# Tuning a minibinder for a thioredoxin family protein

The target is a thioredoxin family protein from Flavobacteriales.

Target sequence: MQTDKPKNTVIFIYTDWCNYCKAMENTTFKHKKIIDKLNNEYYFTMLNAEEKQDIKFCGKTFHFKPTGTNTGIQELAETLGNIDGRVSYPILVILNSKNEIIFQHSNFLNSSEMILILEKIYH

Starting binder sequence: DREVNLAIVTEDERGATVFLEVDGPGGPRYMVDMSREDARAFVAEYERLKDRDPERLFRLVERVVAELLENDPEFTEEKAREFLRLIREVLQ

Co-folded model of the target and the binder:
Amino acid sequence: MQTDKPKNTVIFIYTDWCNYCKAMENTTFKHKKIIDKLNNEYYFTMLNAEEKQDIKFCGKTFHFKPTGTNTGIQELAETLGNIDGRVSYPILVILNSKNEIIFQHSNFLNSSEMILILEKIYH
Amino acid sequence: DREVNLAIVTEDERGATVFLEVDGPGGPRYMVDMSREDARAFVAEYERLKDRDPERLFRLVERVVAELLENDPEFTEEKAREFLRLIREVLQ
Repeated sequence: MQTDKPKNTVIFIYTDWCNYCKAMENTTFKHKKIIDKLNNEYYFTMLNAEEKQDIKFCGKTFHFKPTGTNTGIQELAETLGNIDGRVSYPILVILNSKNEIIFQHSNFLNSSEMILILEKIYH
Repeated sequence: DREVNLAIVTEDERGATVFLEVDGPGGPRYMVDMSREDARAFVAEYERLKDRDPERLFRLVERVVAELLENDPEFTEEKAREFLRLIREVLQ
């Protein structure tokens, strides 16, 4: 390991019913250069927005919030993925080492777009 | 580097959805519904042709676009011609 710089965290927010989320998983996230950057230059995690288990993040517990019989949203996904009052999947969020949001994007990103983002956002 | 990507994104006993896109900033992308058999055949052929036979790959994409024209009332012949023109440019 050669770098002392803190790594930024990339979070991909998705649901199981989201076709464009699946498209990103099957194209963008299978691109070798993106895999290499995420594994070596970032902490990477995926967040199912409908995760029913509690999630601890930054010393706070986030709960699943039901909105109907079979609908709901994990509070963490709502917190990180709210862009201008909407949560519209898929969502890419990048946090700095202080867990502050430094990048948010809703909707599909292809491999070229993702590479540009990952190259521009150091760590 | 711009590429044409074709992938199955969902499939079940009723059918499949295939994702077709041109890689690159602002590149167009489409979801195309079809039978499971057709989806598997198109993606298998795509994998055989990718980076090897751009003319045959273009013909494969034409067949996928024909499925989209048949199945999506908002997808027009003008959009199809514009998309296929871009595909041919990318595959050169």

All the structures and binding outcomes here are computed predictions, not measurements.

## Trial 1: D23→N and P25→K

Both swaps sit in a binder loop. D23 hydrogen bonds to the backbone of target S111 and S112 and to the S112 side chain, while binder P25 grazes target S112, E113 and L116.

The variant is a poorer predicted binder, so the starting design remains the parent sequence, the one each new trial builds on. No reliable bound structure emerges. Asparagine removes a charge that may suit the target's backbone NH groups, but either swap could be responsible.

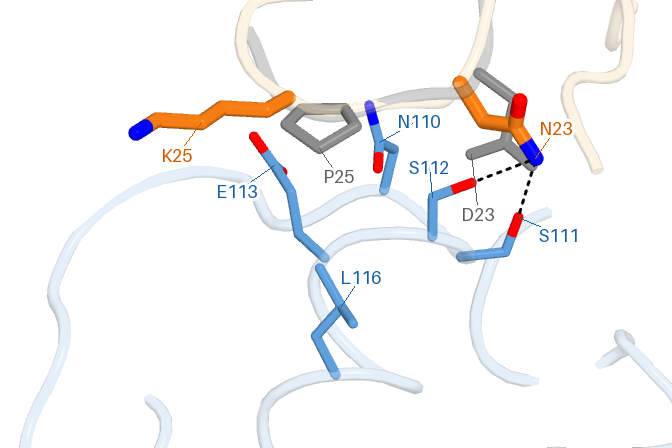
D23→N and P25→K near target S111, S112 and E113, with old side chains in gray, new ones in orange and target residues in blue. Only one of the repeated predictions is pictured each time, with dashes for its possible hydrogen bonds; the discussion ignores those that don't recur across predictions.

## Trial 2: D23→E and P25→E

The same two binder positions, facing target S111 and S112, now both become glutamate.

This pair comes out behind in the prediction, and its placement on the target is uncertain. Glutamate may overreach the hydrogen bonds that D23 makes, and an acid at position 25 could repel target E113.

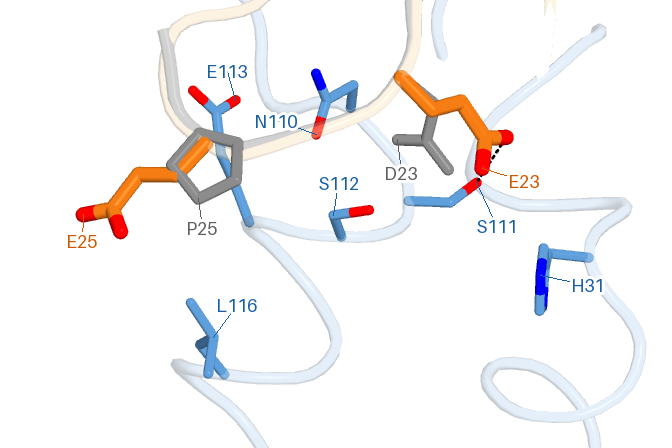
D23→E and P25→E beside target S111, S112, E113 and L116.

## Trial 3: D23→E

On its own, D23→E keeps the binder's negative charge next to target S111 and S112 while lengthening the side chain by one carbon.

The swap is predicted to weaken binding. There are no dependable contacts to inspect, but charge alone is evidently not enough. These target serines begin a helix, whose exposed NH groups may be easier to meet with a short side chain.

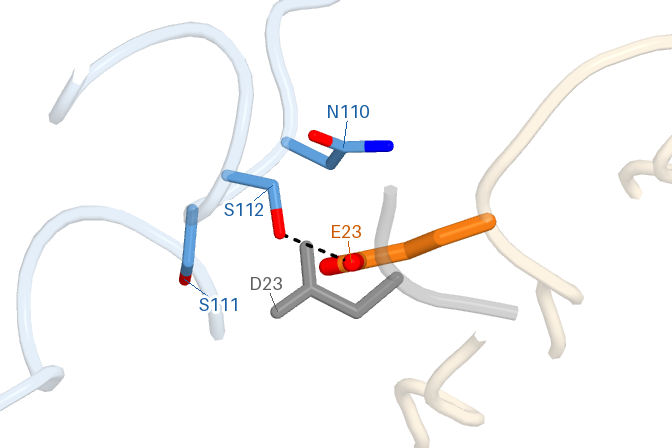
D23→E with target N110, S111 and S112.

## Trial 4: F19→N

F19, on the binder's second strand, rests against target Y20, A23, T27 and F108. The swap trades its aromatic ring for a small polar amide.

Predicted binding weakens sharply, and the model cannot settle on a bound arrangement. Asparagine probably covers too little of this largely hydrophobic patch, and burying an amide is costly without hydrogen bond partners.

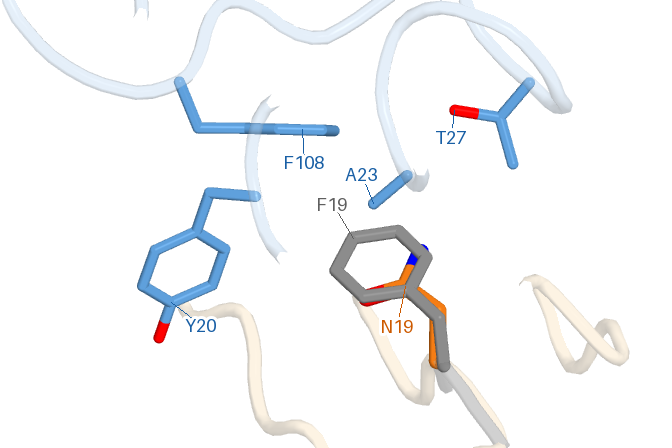
F19→N among target Y20, A23, T27 and F108.

## Trial 5: N5→T and G27→R

Binder N5, on the first strand, brushes target T27. Binder G27, in the loop, makes only faint contact with target N110 and E113.

Together the swaps give a much poorer predicted binder with no convincing complex. Such light contacts do not explain the loss. Glycine allows backbone angles that other residues resist, so arginine might distort the loop, though that swap is not tested alone.

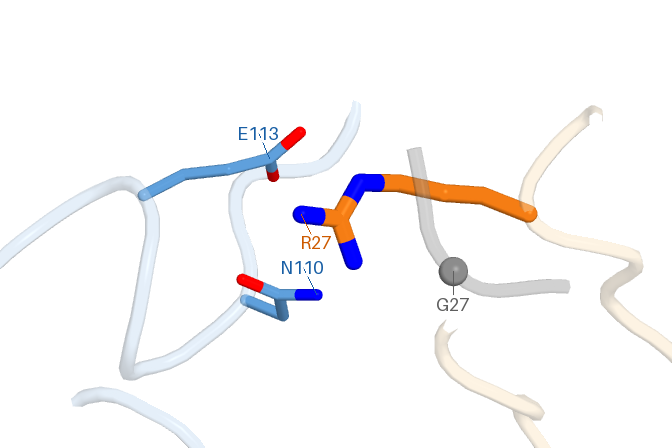
G27→R near target N110 and E113.

## Trial 6: E21→H and R29→I

E21, on the binder's second strand, lies against target F108. R29, on its third, contacts both target Y20 and F108.

The variant falls far behind the parent sequence in the prediction, and its contacts cannot be read with confidence. Both old side chains are flexible enough to lay their carbons along an aromatic ring. Replacing them together may spoil the fit around target F108.

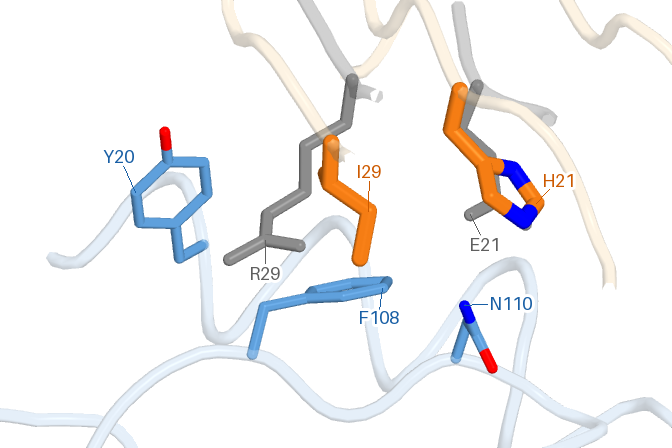
E21→H and R29→I beside target Y20, F108 and N110.

## Trial 7: F19→Y and D23→S

One swap adds a hydroxyl to the binder ring that meets target Y20, A23, T27 and F108. The other shortens the loop side chain bonded to target S111 and S112.

The prediction is for much weaker binding, without a well-defined complex. The hydrophobic patch may have no room or partner for tyrosine's hydroxyl, but this trial cannot separate that from the serine's effect.

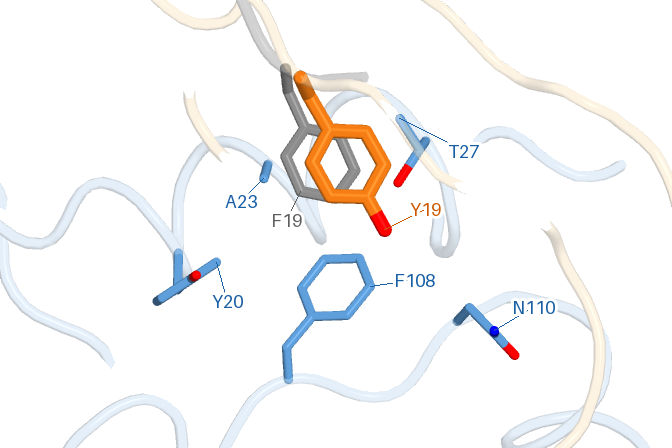
F19→Y with target Y20, A23, T27 and F108.

## Trial 8: D23→H and R29→M

Histidine replaces the binder aspartate at target S111 and S112, and methionine replaces the arginine lying on target Y20 and F108.

This design is a far poorer predicted binder, and where it would sit is unclear. A ring at position 23 may crowd the start of the target helix. Methionine generally suits aromatic neighbors, but its own effect is hidden by the pairing.

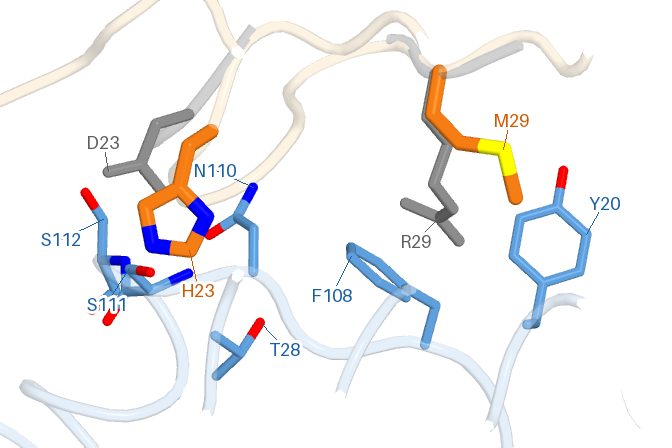
D23→H and R29→M, overlaid on the parent sequence's pose, near target Y20, F108, S111 and S112.

## Trial 9: D23→Q

Binder D23, the hydrogen bond partner of target S111 and S112, becomes a longer, neutral glutamine.

The swap comes out far behind in the prediction and yields no trustworthy structure. Like glutamate, glutamine is probably too long for this spot. Its larger loss hints that charge partly offsets the extra length.

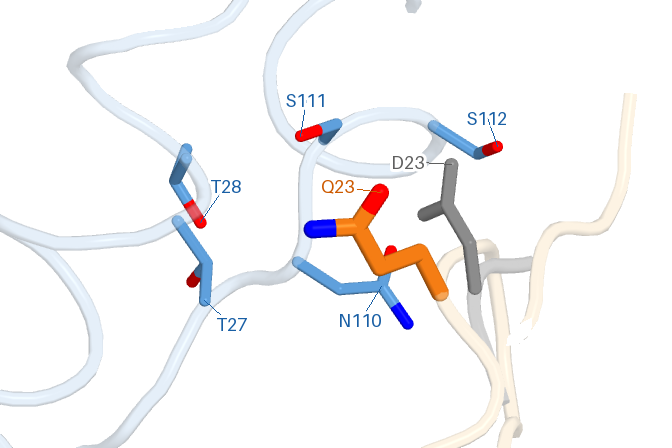
D23→Q, overlaid on the parent sequence's pose, beside target N110, S111 and S112.

## Trial 10: R29→H

Binder R29 reaches from the third strand to target Y20 and F108. Histidine offers a compact, mostly neutral ring in its place.

The swap is predicted to strengthen binding greatly, and this variant becomes the parent sequence. H29 touches the same two target residues, so new partners do not explain the gain. Plausibly, it fits against their rings more easily than arginine's broad guanidinium group does.

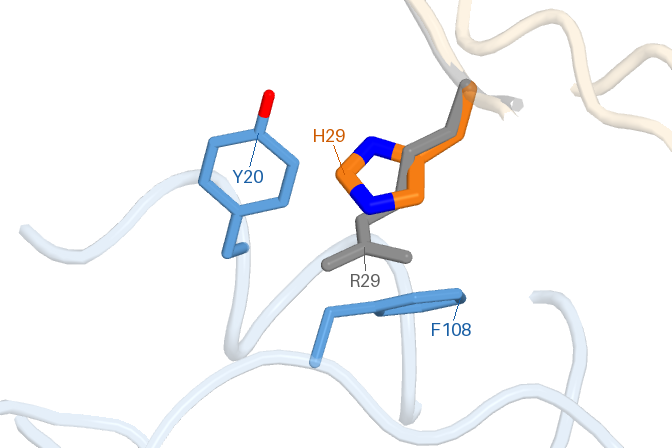
R29→H against target Y20 and F108.

## Trial 11: N5→Y and P25→E

In the new parent sequence, binder N5 has no consistent contact with the target, and P25 skims target S112, E113 and L116.

The pair is predicted to weaken binding severely, leaving no reliable placement. A bulky tyrosine could shift how the first strand approaches the target, while losing proline could loosen the loop.

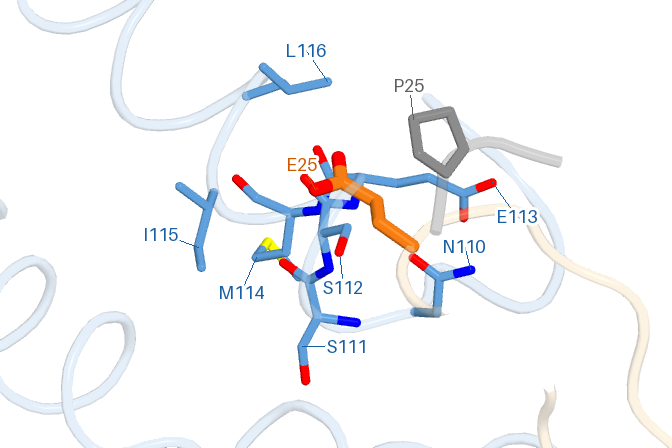
P25→E, overlaid on the parent sequence's pose, near target S112, E113 and L116.

## Trial 12: N5→Y and E21→G

Binder N5, still without a steady partner, again becomes tyrosine. Binder E21, lightly touching target T27, F108 and N110, loses its side chain.

The variant lands far behind in the prediction. Yet Y5 now lies against target T27 and hydrogen bonds to target S111. Binder V9 also meets target N19, D23 meets target S112, and H29 hydrogen bonds to target Y20, while G21 makes no lasting contact.

Added contacts therefore do not guarantee a better design. Glycine may destabilize the strand or uncover target F108, although tyrosine, present in both this loss and the previous one, is also suspect.

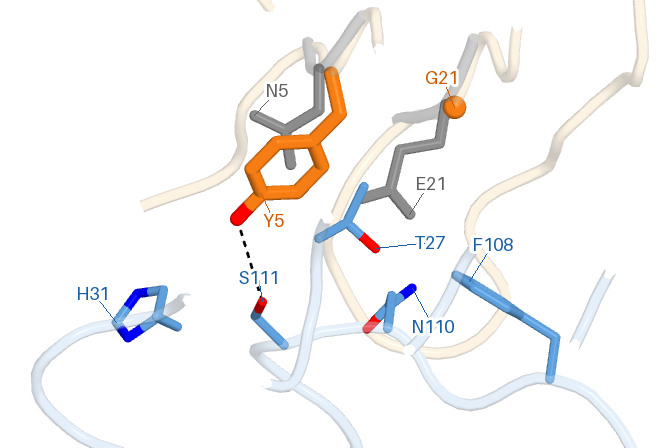
N5→Y and E21→G with target T27, F108, N110 and S111.

## Trial 13: P25→E

This trial isolates the swap of binder P25, which sits at the fringe of target S112, E113 and L116.

The result is a poorer predicted binder. E25 grazes the same residues, so the contacts offer little explanation. Proline's value may lie in stiffening the loop, and the nearby target E113 may also disfavor another acid.

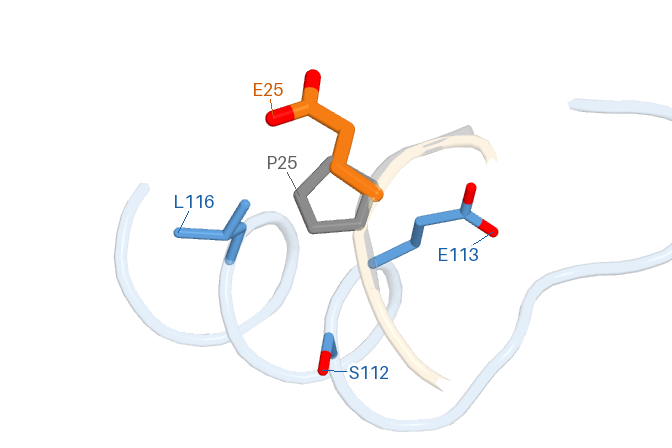
P25→E beside target S112, E113 and L116.

## Trial 14: G24→Q and H29→K

Binder G24 hydrogen bonds through its backbone to target N110, and binder H29 sits against target Y20 and F108.

The pair comes out ahead in the prediction, and both swaps enter the parent sequence. Q24 and K29 keep their predecessors' contacts. Nearby, binder D23 gains a backbone hydrogen bond to target S112, and P25 settles against that same serine.

The loop may now be better seated, and lysine's slender chain can lie along aromatic rings without arginine's broad tip. Neither swap can take the credit alone.

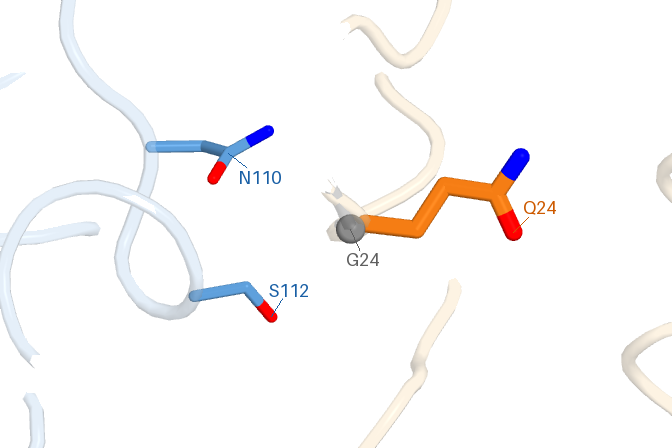
G24→Q near target N110 and S112.

## Trial 15: P25→R and M31→L

Binder P25 now rests on target S112, while M31, on the third strand, contacts target N19 and Y20.

Predicted binding drops steeply, and the parent sequence stays as it is. R25 only brushes target S112, E113 and L116, whereas L31 retains methionine's partners. A looser loop would fit the other losses involving P25, though branched leucine might also fit less well than flexible methionine.

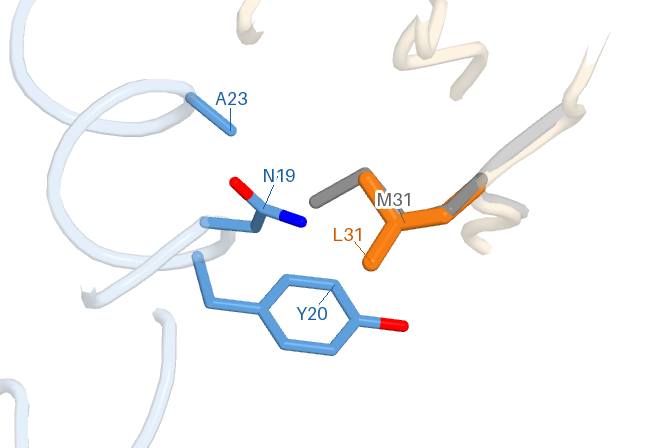
M31→L with target N19, Y20 and A23.

## Trial 16: T10→S and D23→S

T10, on the binder's first strand, leans on target K22. Binder D23 contacts target N110 and hydrogen bonds with target S111 and S112.

The variant is a better predicted binder, and both swaps are kept. S10 leaves target K22 and just grazes target N19. S23 stays against target N110, hydrogen bonds to S111 and keeps its backbone bond to S112. Elsewhere, binder N5 settles on target T27, and the backbone of binder I8 bonds to target N26.

Smaller side chains may let the first strand sit closer, though their separate effects are unknown. D23→S also appears in trial 7, which points suspicion there toward F19→Y, albeit in a different parent sequence.

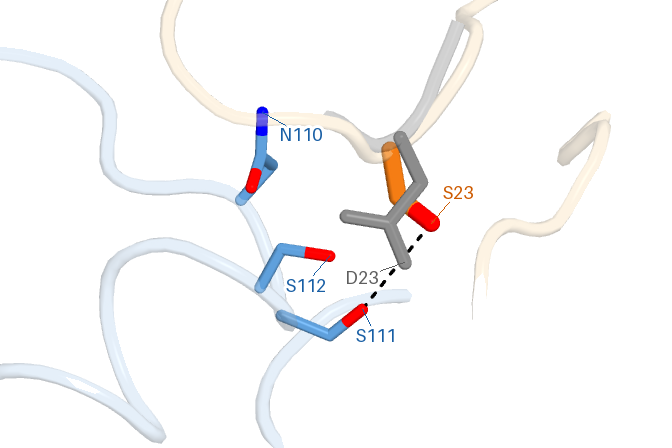
D23→S beside target N110, S111 and S112.

## The final design

The best design comes from trial 16. It carries T10→S, D23→S, G24→Q and R29→K, the last by way of histidine. It is a far better predicted binder than the start, and its interface is modelled with confidence.

Final binder sequence: DREVNLAIVSEDERGATVFLEVSQPGGPKYMVDMSREDARAFVAEYERLKDRDPERLFRLVERVVAELLENDPEFTEEKAREFLRLIREVLQ

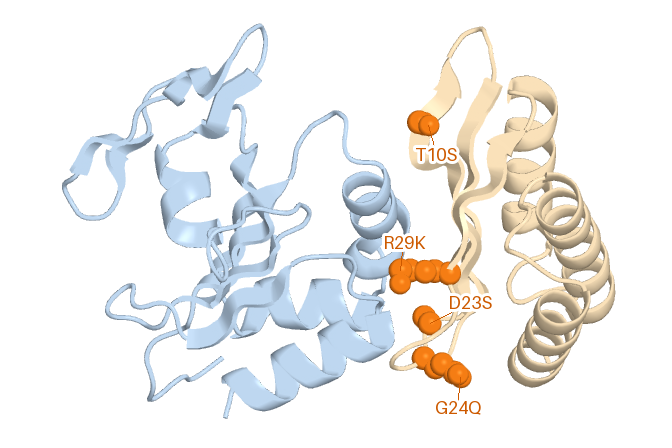
The final complex, with the target in pale blue, the binder in pale orange and side chains that differ from the start as orange spheres.

## What this target wants from a binder

The predictions favor binder strands that cover the patch around target Y20 and F108. Binder F19 is central and is best left as phenylalanine, with E21 against target F108 and M31 against target N19 and Y20. At position 29, histidine clearly beats arginine, and lysine does well alongside Q24. On the first strand, V9 covers target N19, K22 and A23, supported by binder N5 and the I8 backbone, though positions 8 and 9 are untested.

They also favor a binder loop that hydrogen bonds along target N110 to E113. That calls for a short polar side chain at position 23, aspartate or, together with S10, serine. The backbones of Q24 and G26 supply further bonds, and proline is preferred between them.

The clearest things to avoid in the binder are asparagine at 19, longer side chains at 23 and glutamate at 25. Swaps at 5, 21, 27 and 31, tyrosine at 19, and isoleucine or methionine at 29 also fare badly in the predictions, but only in pairs, so their individual costs remain uncertain.